# A minibinder against a DUF2000 domain-containing protein from Shewanella

The starting design is a 94-residue minibinder that rests its third and fourth helices against a mostly helical patch of the target, a DUF2000 domain-containing protein from Shewanella. All structures and outcomes described here are computed predictions, untested by experiment.

Target sequence: MKYFAIINKKADIIHQLNALAHMSLGLGHQLSDESSHFHDYIDGSGGIHPNISMYPFIIYSSKNSNQIKRIKAELIALECRHTNFLHTMLEGGHEEQVKQTREIDSENLEYIGLCGRSNDESVLALLKKLSLYR

Starting design: MTKAEKIQKVKRLQEKIMVAARRFAGGATEENKQELIRLARQFQDAVEDAKNILGELGLVLEATAEFIIKGAREGSPAALMFAQRLQKHVAQLN

Backbone model:
């Protein structure tokens, strides 16, 4: 089992980081029915450090929004649960983000990121075609 | 072709794919493999022709048909599973 993200390298670095943070949080919420892989860490003095996932989290890059759209379509076809981050989610308050997203047709949306969790061999094969984020 | 005619062609090809996928599941003969692959490729062409109507759903339909083709080439029962998913997605075209 591994978590993965695909980040649009054309976006500003701050937007890439914002997208990754929000998507990871949203994915964790969406997948909360399968959360037994989160455990606290205990240091050498007995201090408790709140958990993070025990699964690897691999970050890939994409050249553009259209590459992310195609991967998303493949994840839907493979029934892989996922979330994505759009250009309309970068700035403004929540209400403005909801309004802007509603007003834009799907073909005009710009994808900043996409993330999921899977152990499906077909999903993993798709990810092997991607460059690691560098 | 009109928009409605393009959508109707996509729906009819999906129905033919389901019939061919069931025959393939009953026996993965070379004839059944090639017929299923042929229909899935025709479906992809029809989806491409209708892409301005279908939007992102068109990408999903194309990807699902590609997984049908892969499953058929491998003689895998996955081909029928993806044909069933294709049917579910095409039902969204009401």
């Amino acid at each position: 089992m591994k978590y993965f993200a695909i980040i649009n390298k054309k976006a500003d670095i701050i937007h890439q980081l914002n997208a990754l943070a929000h998507m990871s949080l949203g994915l964790g919420h969406q997948l909360s029915d399968e959360s037994s892989h989160f455990h606290d860490y205990i240091d050498g003095s007995g201090g408790i450090h709140p958990n993070i996932s025990m699964y690897p989290f691999i970050i890939y890059s994409s050249k553009n929004s259209n590459q992310i759209k195609r991967i998303k379509a493949e994840l839907i076809a493979l029934e892989c649960r996922h979330t994505n981050f759009l250009h309309t989610m970068l700035e403004g308050g929540h209400e403005e983000q909801v309004k802007q997203t509603r007003e834009i047709d799907s073909e005009n949306l710009e994808y900043i990121g996409l993330c999921g969790r899977s152990n499906d061999e077909s999903v993993l094969a798709l990810l092997k075609k991607l460059s690691l984020y560098r | 072709m009109t928009k409605a005619e393009k959508i109707q062609k996509v729906k009819r090809l999906q129905e033919k794919i389901m019939v061919a996928a069931r025959r393939f599941a009953g026996g993965a003969t070379e004839e059944n493999k090639q017929e299923l692959i042929r229909l899935a490729r025709q479906f992809q062409d029809a989806v491409e022709d209708a892409k301005n109507i279908l939007g992102e759903l068109g990408l999903v339909l194309e990807a699902t048909a590609e997984f049908i083709i892969k499953g058929a080439r491998e003689g895998s029962p996955a081909a029928l599973m993806f044909a069933q998913r294709l049917q579910k997605h095409v039902a969204q075209l009401n």

Along binder helix 3, L59 lies against target K69, V60 against A73 and I76, A63 against E74, and F67 against A77 and L78. At the start of that helix, E56 contacts target S106 and hydrogen-bonds to Y111. From binder helix 4, F82 meets target L78, while R85 forms a salt bridge with E79 and a hydrogen bond to the backbone of A77.

Each variant is built on, and compared with, the best design up to that point, called the working design. All replacements are in the binder.

## The helical face and its adjoining loop

The variant with L to W at position 59 and R to K at position 85 is predicted to bind far less tightly than the working design. No reliable pose emerges. Tryptophan may be too bulky for leucine's place against target K69, and lysine, though still positive, may be unable to engage both E79 and the A77 backbone as arginine does. Either replacement could be responsible.

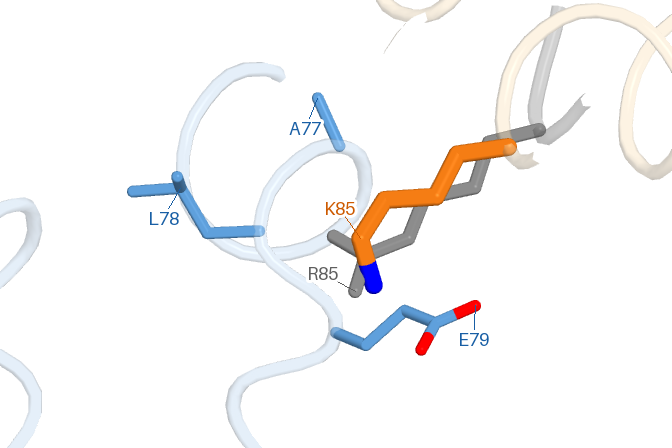
R to K at position 85 near target A77, L78 and E79, with the old side chain in gray, the new one in orange and target residues in blue. These views use one predicted model apiece and draw its polar contacts as dashes; the text counts only contacts that most of the models share.

G to S at position 55 gives a binder likely on par with the working design. The glycine, in the loop before helix 3, has no stable contact with the target, and serine only grazes S106 and E107. The replacement is not kept.

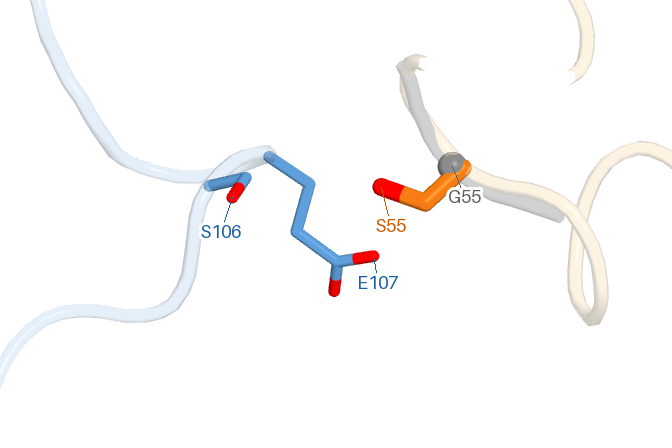
G to S at position 55, with target S106 and E107.

With V to T at position 60 and A to N at position 63, predicted binding falls sharply. The complex cannot be modelled with confidence. Both replacements put polar groups where nonpolar side chains met the target helix, at A73 and I76 for V60 and at E74 for A63. Burying such groups without partners is generally costly, but this pair does not separate the two effects.

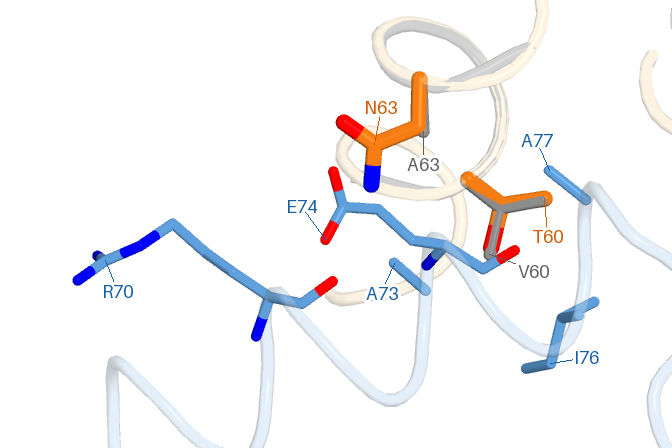
V to T at position 60 and A to N at position 63, overlaid on the earlier pose with target R70, A73, E74, I76 and A77.

The variant with I to P at position 53 and L to F at position 54 is predicted to bind more tightly, and becomes the working design. Neither loop position contacts the target consistently before or after, so contacts do not explain the gain. Proline restricts the backbone and might help shape the loop, although neither replacement can be credited alone.

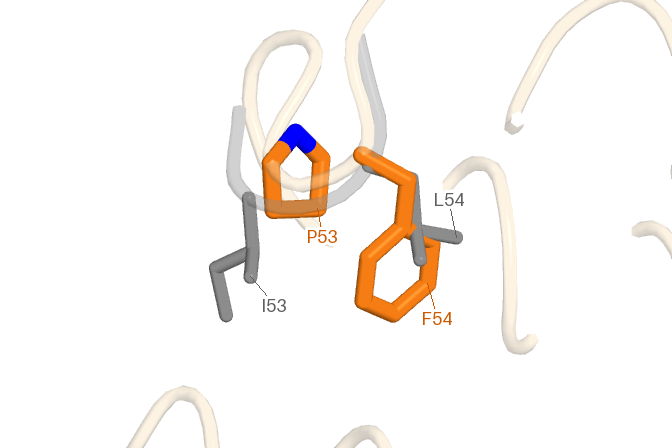
I to P at position 53 and L to F at position 54, with no target residue close enough to draw.

## The periphery of the interface

R to S at position 38 likely leaves affinity about where it is. This helix 2 position makes no lasting contact with the target as either residue, consistent with the small consequence of removing its charge. R38 is retained.

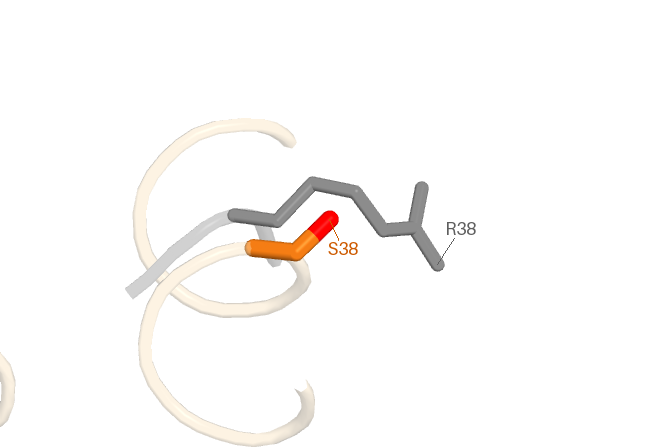
R to S at position 38, with no target residue within drawing range.

When F is changed to Y at position 82, predicted binding goes down. Both rings lie against target L78, so the listed partner alone does not account for the loss. The added hydroxyl may be poorly accommodated beside a nonpolar leucine, and phenylalanine stays.

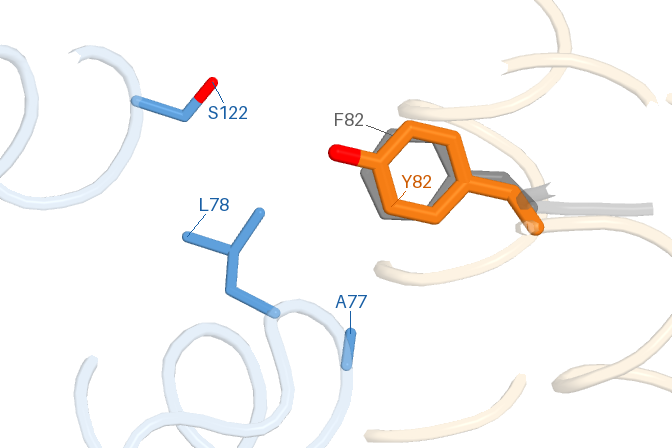
F to Y at position 82, with target A77, L78 and S122.

The G to S variant at position 55, now made alongside P53 and F54, is predicted to bind more tightly and becomes the working design. Serine itself only brushes target E107, but its neighbours shift. Binder N52 now meets E107 and F54 reaches N66, while E56 gives up S106 and its hydrogen bond to Y111 for a contact with I76. Since the same replacement was neutral earlier, its benefit appears to depend on the surrounding loop.

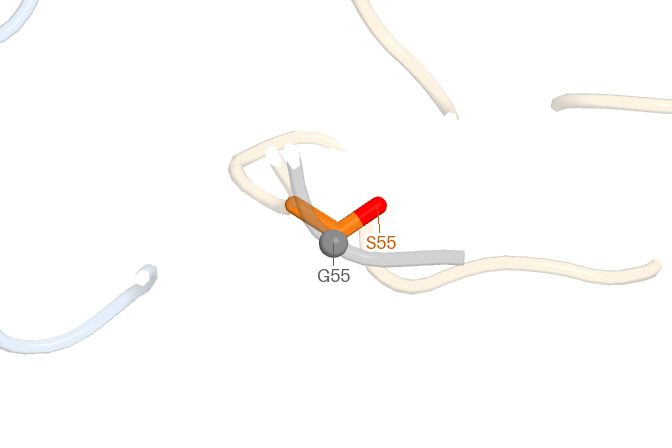
G to S at position 55, with no target residue near enough to show.

## The centre of helix 3 and its flanks

V to Y at position 60 together with R to F at position 85 likely makes a much poorer binder. The model finds no dependable placement on the target. Tyrosine needs far more room than valine against target A73 and I76, and phenylalanine can supply neither the salt bridge to E79 nor the hydrogen bond to A77. Both are plausible causes, and neither replacement is kept.

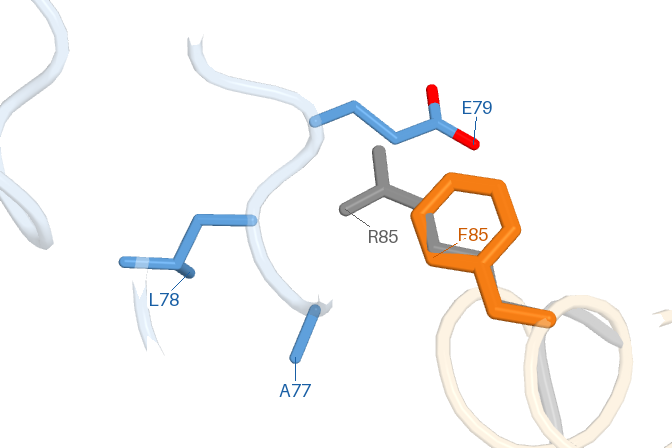
R to F at position 85, overlaid on the earlier pose with target A77, L78 and E79.

With F to H at position 54 and V to R at position 60, computed binding drops steeply. Again the pose is unresolved. Histidine offers a smaller, more polar ring where F54 met target N66, and arginine brings a long, charged chain to the nonpolar A73 and I76. Their separate contributions are unknown.

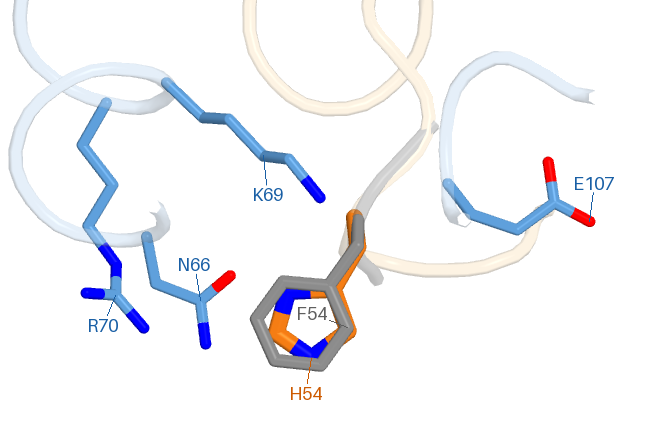
F to H at position 54, overlaid on the earlier pose with target N66, K69, R70 and E107.

The variant with only A to N at position 63 is predicted to bind far less tightly. It has no credible pose, so this replacement suffices to disrupt the model without T60. Although A63 faces the charged target E74, a polar side chain brings no benefit here, probably because the helices approach too closely to admit much more than a methyl group.

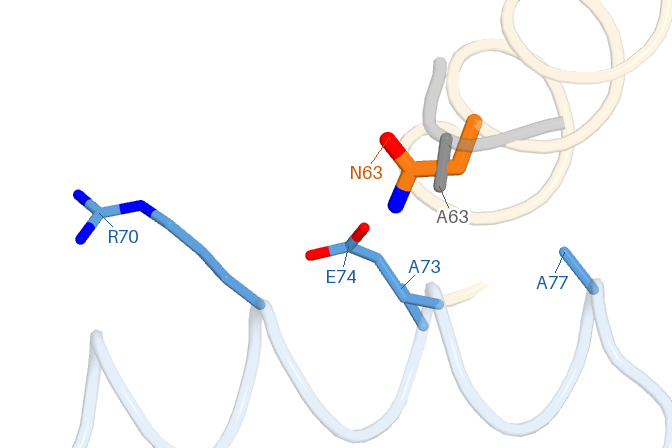
A to N at position 63, with target R70, A73, E74 and A77.

V to Y at position 60, on its own, likely yields a much weaker binder. Even with R85 present, no convincing complex forms in the model. The large ring probably cannot fit the space that valine occupies against target A73 and I76.

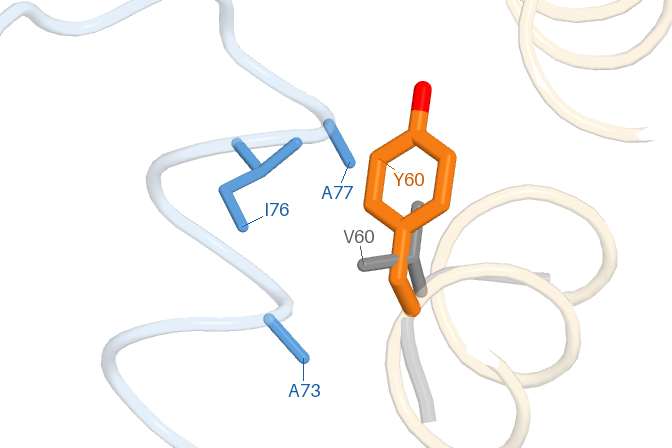
V to Y at position 60, with target A73, I76 and A77.

If V is instead changed to S at position 60, predicted binding falls a long way. The binder again lacks a well-defined pose. Serine is unlikely to crowd the target, but it removes the nonpolar surface that covered A73 and I76. Taken with tyrosine, this suggests that the site selects for both compact size and hydrophobic character, and V60 remains.

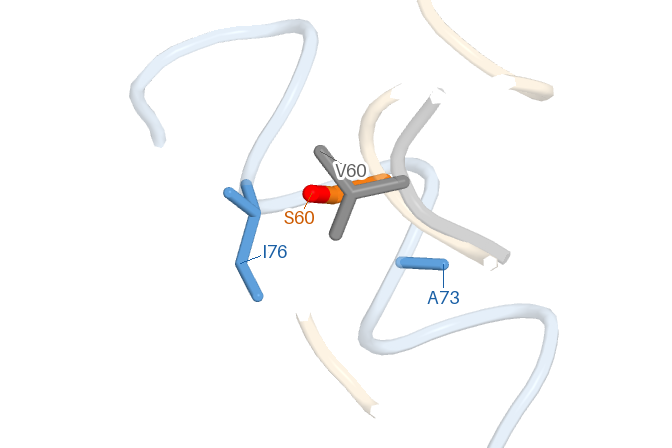
V to S at position 60, with target A73 and I76.

## The loop and the length of helix 3

The N to P variant at position 52 is predicted to bind far more tightly and becomes the working design. Proline keeps the contact that asparagine made with target E107. Nearby, binder E56 gains a backbone hydrogen bond with target S106, and L59 extends its packing to R70. Consecutive prolines at 52 and 53 may stiffen the loop in a shape that seats the start of helix 3 well.

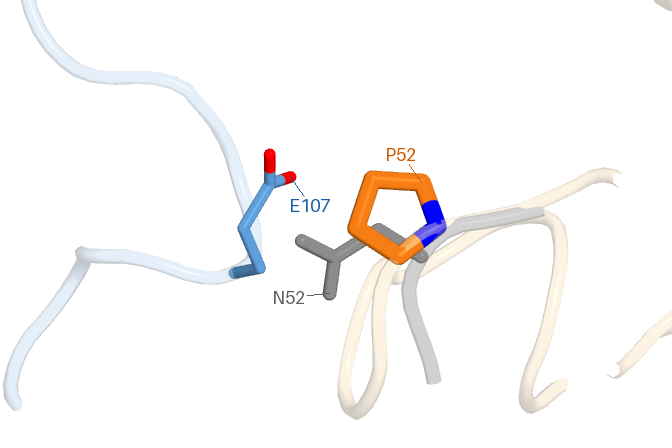
N to P at position 52, with target E107.

P to M at position 52 with F to L at position 67 likely gives a far poorer binder. No trustworthy pose is obtained. Methionine releases the backbone restraint beside target E107, while leucine offers less surface than phenylalanine to A77 and L78. The loss cannot be assigned to either alone.

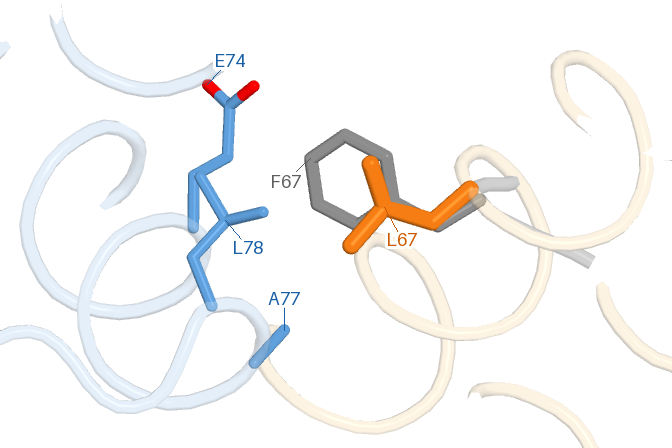
F to L at position 67, with target E74, A77 and L78.

When E is changed to I at position 62, predicted binding decreases. Neither side chain engages the target steadily, yet the backbone hydrogen bond between binder E56 and target S106 disappears. The effect seems indirect, perhaps because a β-branched residue slightly perturbs helix 3. E62 is retained.

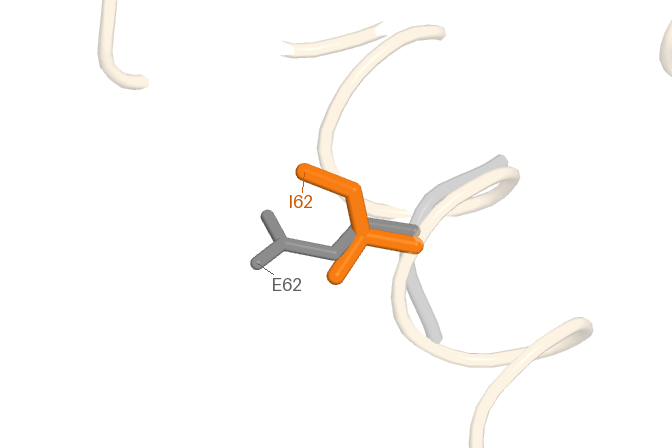
E to I at position 62, with no target residue close enough to draw.

The F to V variant at position 54 is predicted to bind much less tightly. In the working design, the ring now lies against target N66, K69 and R70, whereas valine holds none of these contacts. The P52 contact with E107, the E56 hydrogen bond with S106 and the L59 contact with R70 also go. The ring therefore appears to anchor the loop, plausibly by covering the aliphatic parts of the lysine and arginine side chains.

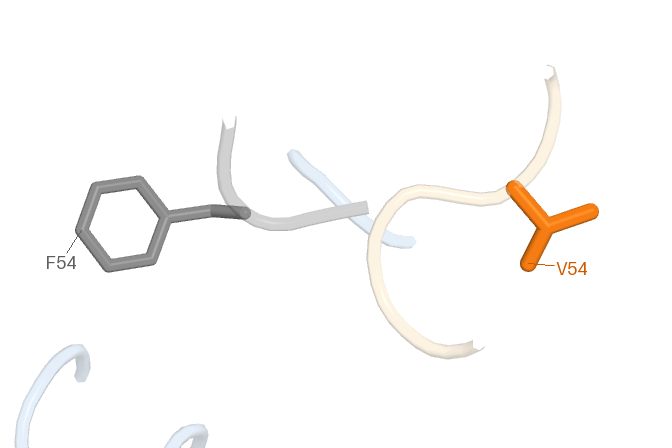
F to V at position 54, with the earlier binder overlaid on the new pose and no target residue close enough to draw.

E to M at position 56 likely produces a much poorer binder. The glutamate forms a salt bridge with target K72, contacts I76 and makes the backbone hydrogen bond with S106. Methionine lies against K69, K72, A73 and I76 but makes neither polar interaction. Binder F54 also leaves K69, and binder K88 loses a salt bridge to target E79. Broader packing apparently does not compensate for the missing charge pair and the accompanying shifts.

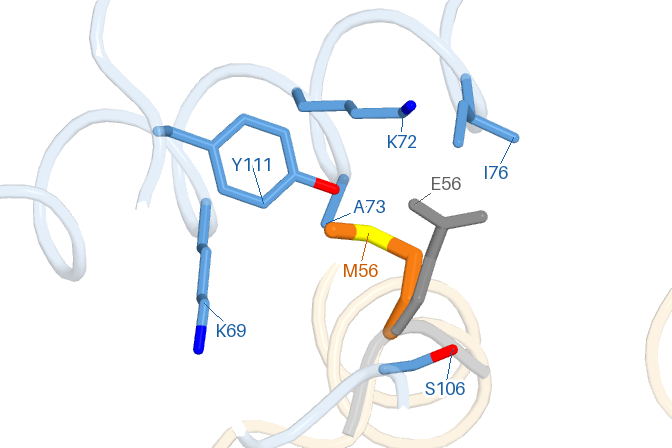
E to M at position 56, with target K69, K72, A73, I76, S106 and Y111.

With S to A at position 55, predicted binding drops greatly. No reliable pose remains, a larger effect than serine's faint contact with target S106 and E107 can explain. The hydroxyl may support the loop's conformation, while the original glycine may have been tolerated for its flexibility. Alanine offers neither, and S55 stays.

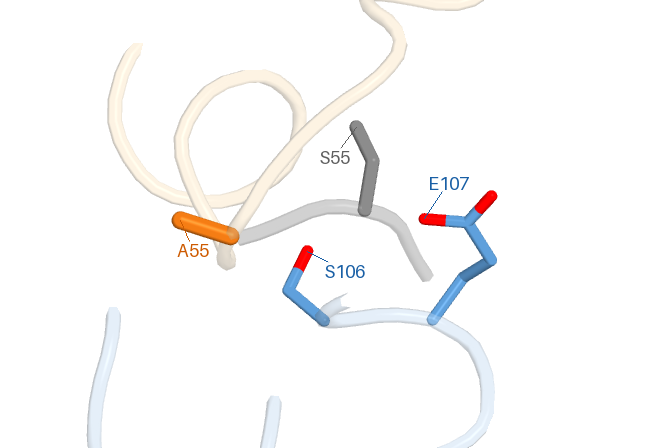
S to A at position 55, overlaid on the earlier pose with target S106 and E107.

## The resulting complex

The best design overall carries N to P at position 52, I to P at position 53, L to F at position 54 and G to S at position 55. It is predicted to bind far more tightly than the starting design, with a confidently modelled interface.

Final design: MTKAEKIQKVKRLQEKIMVAARRFAGGATEENKQELIRLARQFQDAVEDAKPPFSELGLVLEATAEFIIKGAREGSPAALMFAQRLQKHVAQLN

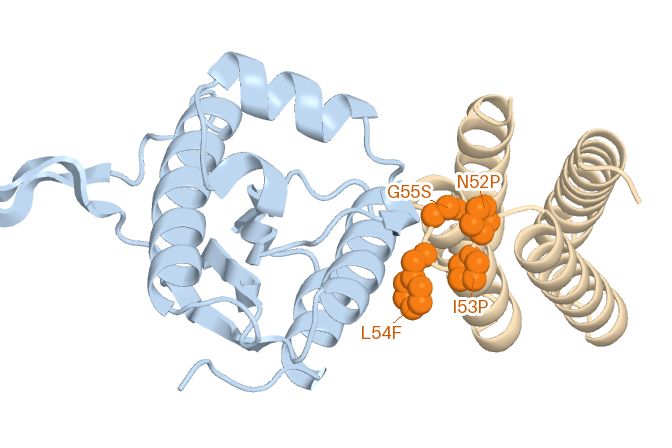
The whole final complex, with the target in pale blue, the binder in pale orange and side chains that differ from the start as orange spheres.

## What the target wants from a binder

The predictions favor a closely fitted nonpolar face on helix 3. Position 60 suits a compact hydrophobic residue, valine, against target A73 and I76, and position 63 suits a small one, alanine, against E74. L59 covers target K69 and R70, while F67 and F82 gather around L78, though L59 and F67 were only changed in pairs.

Complementary charges flank this face. The models favor glutamate at binder position 56 for target K72, and retain R85 and K88 for target E79, although neither basic residue was varied alone.

All the predicted gains come from the loop before helix 3. The favored arrangement has proline at 52 beside target E107, proline at 53 (introduced only together with F54), a large aromatic ring at 54 against N66, K69 and R70, and serine at 55.

The predictions argue against bulky or polar residues at 60, asparagine at 63, tyrosine at 82, valine at 54 and methionine at 56. They also disfavor alanine at 55 and isoleucine at 62, showing that positions with little or no direct contact can still influence the modelled interface.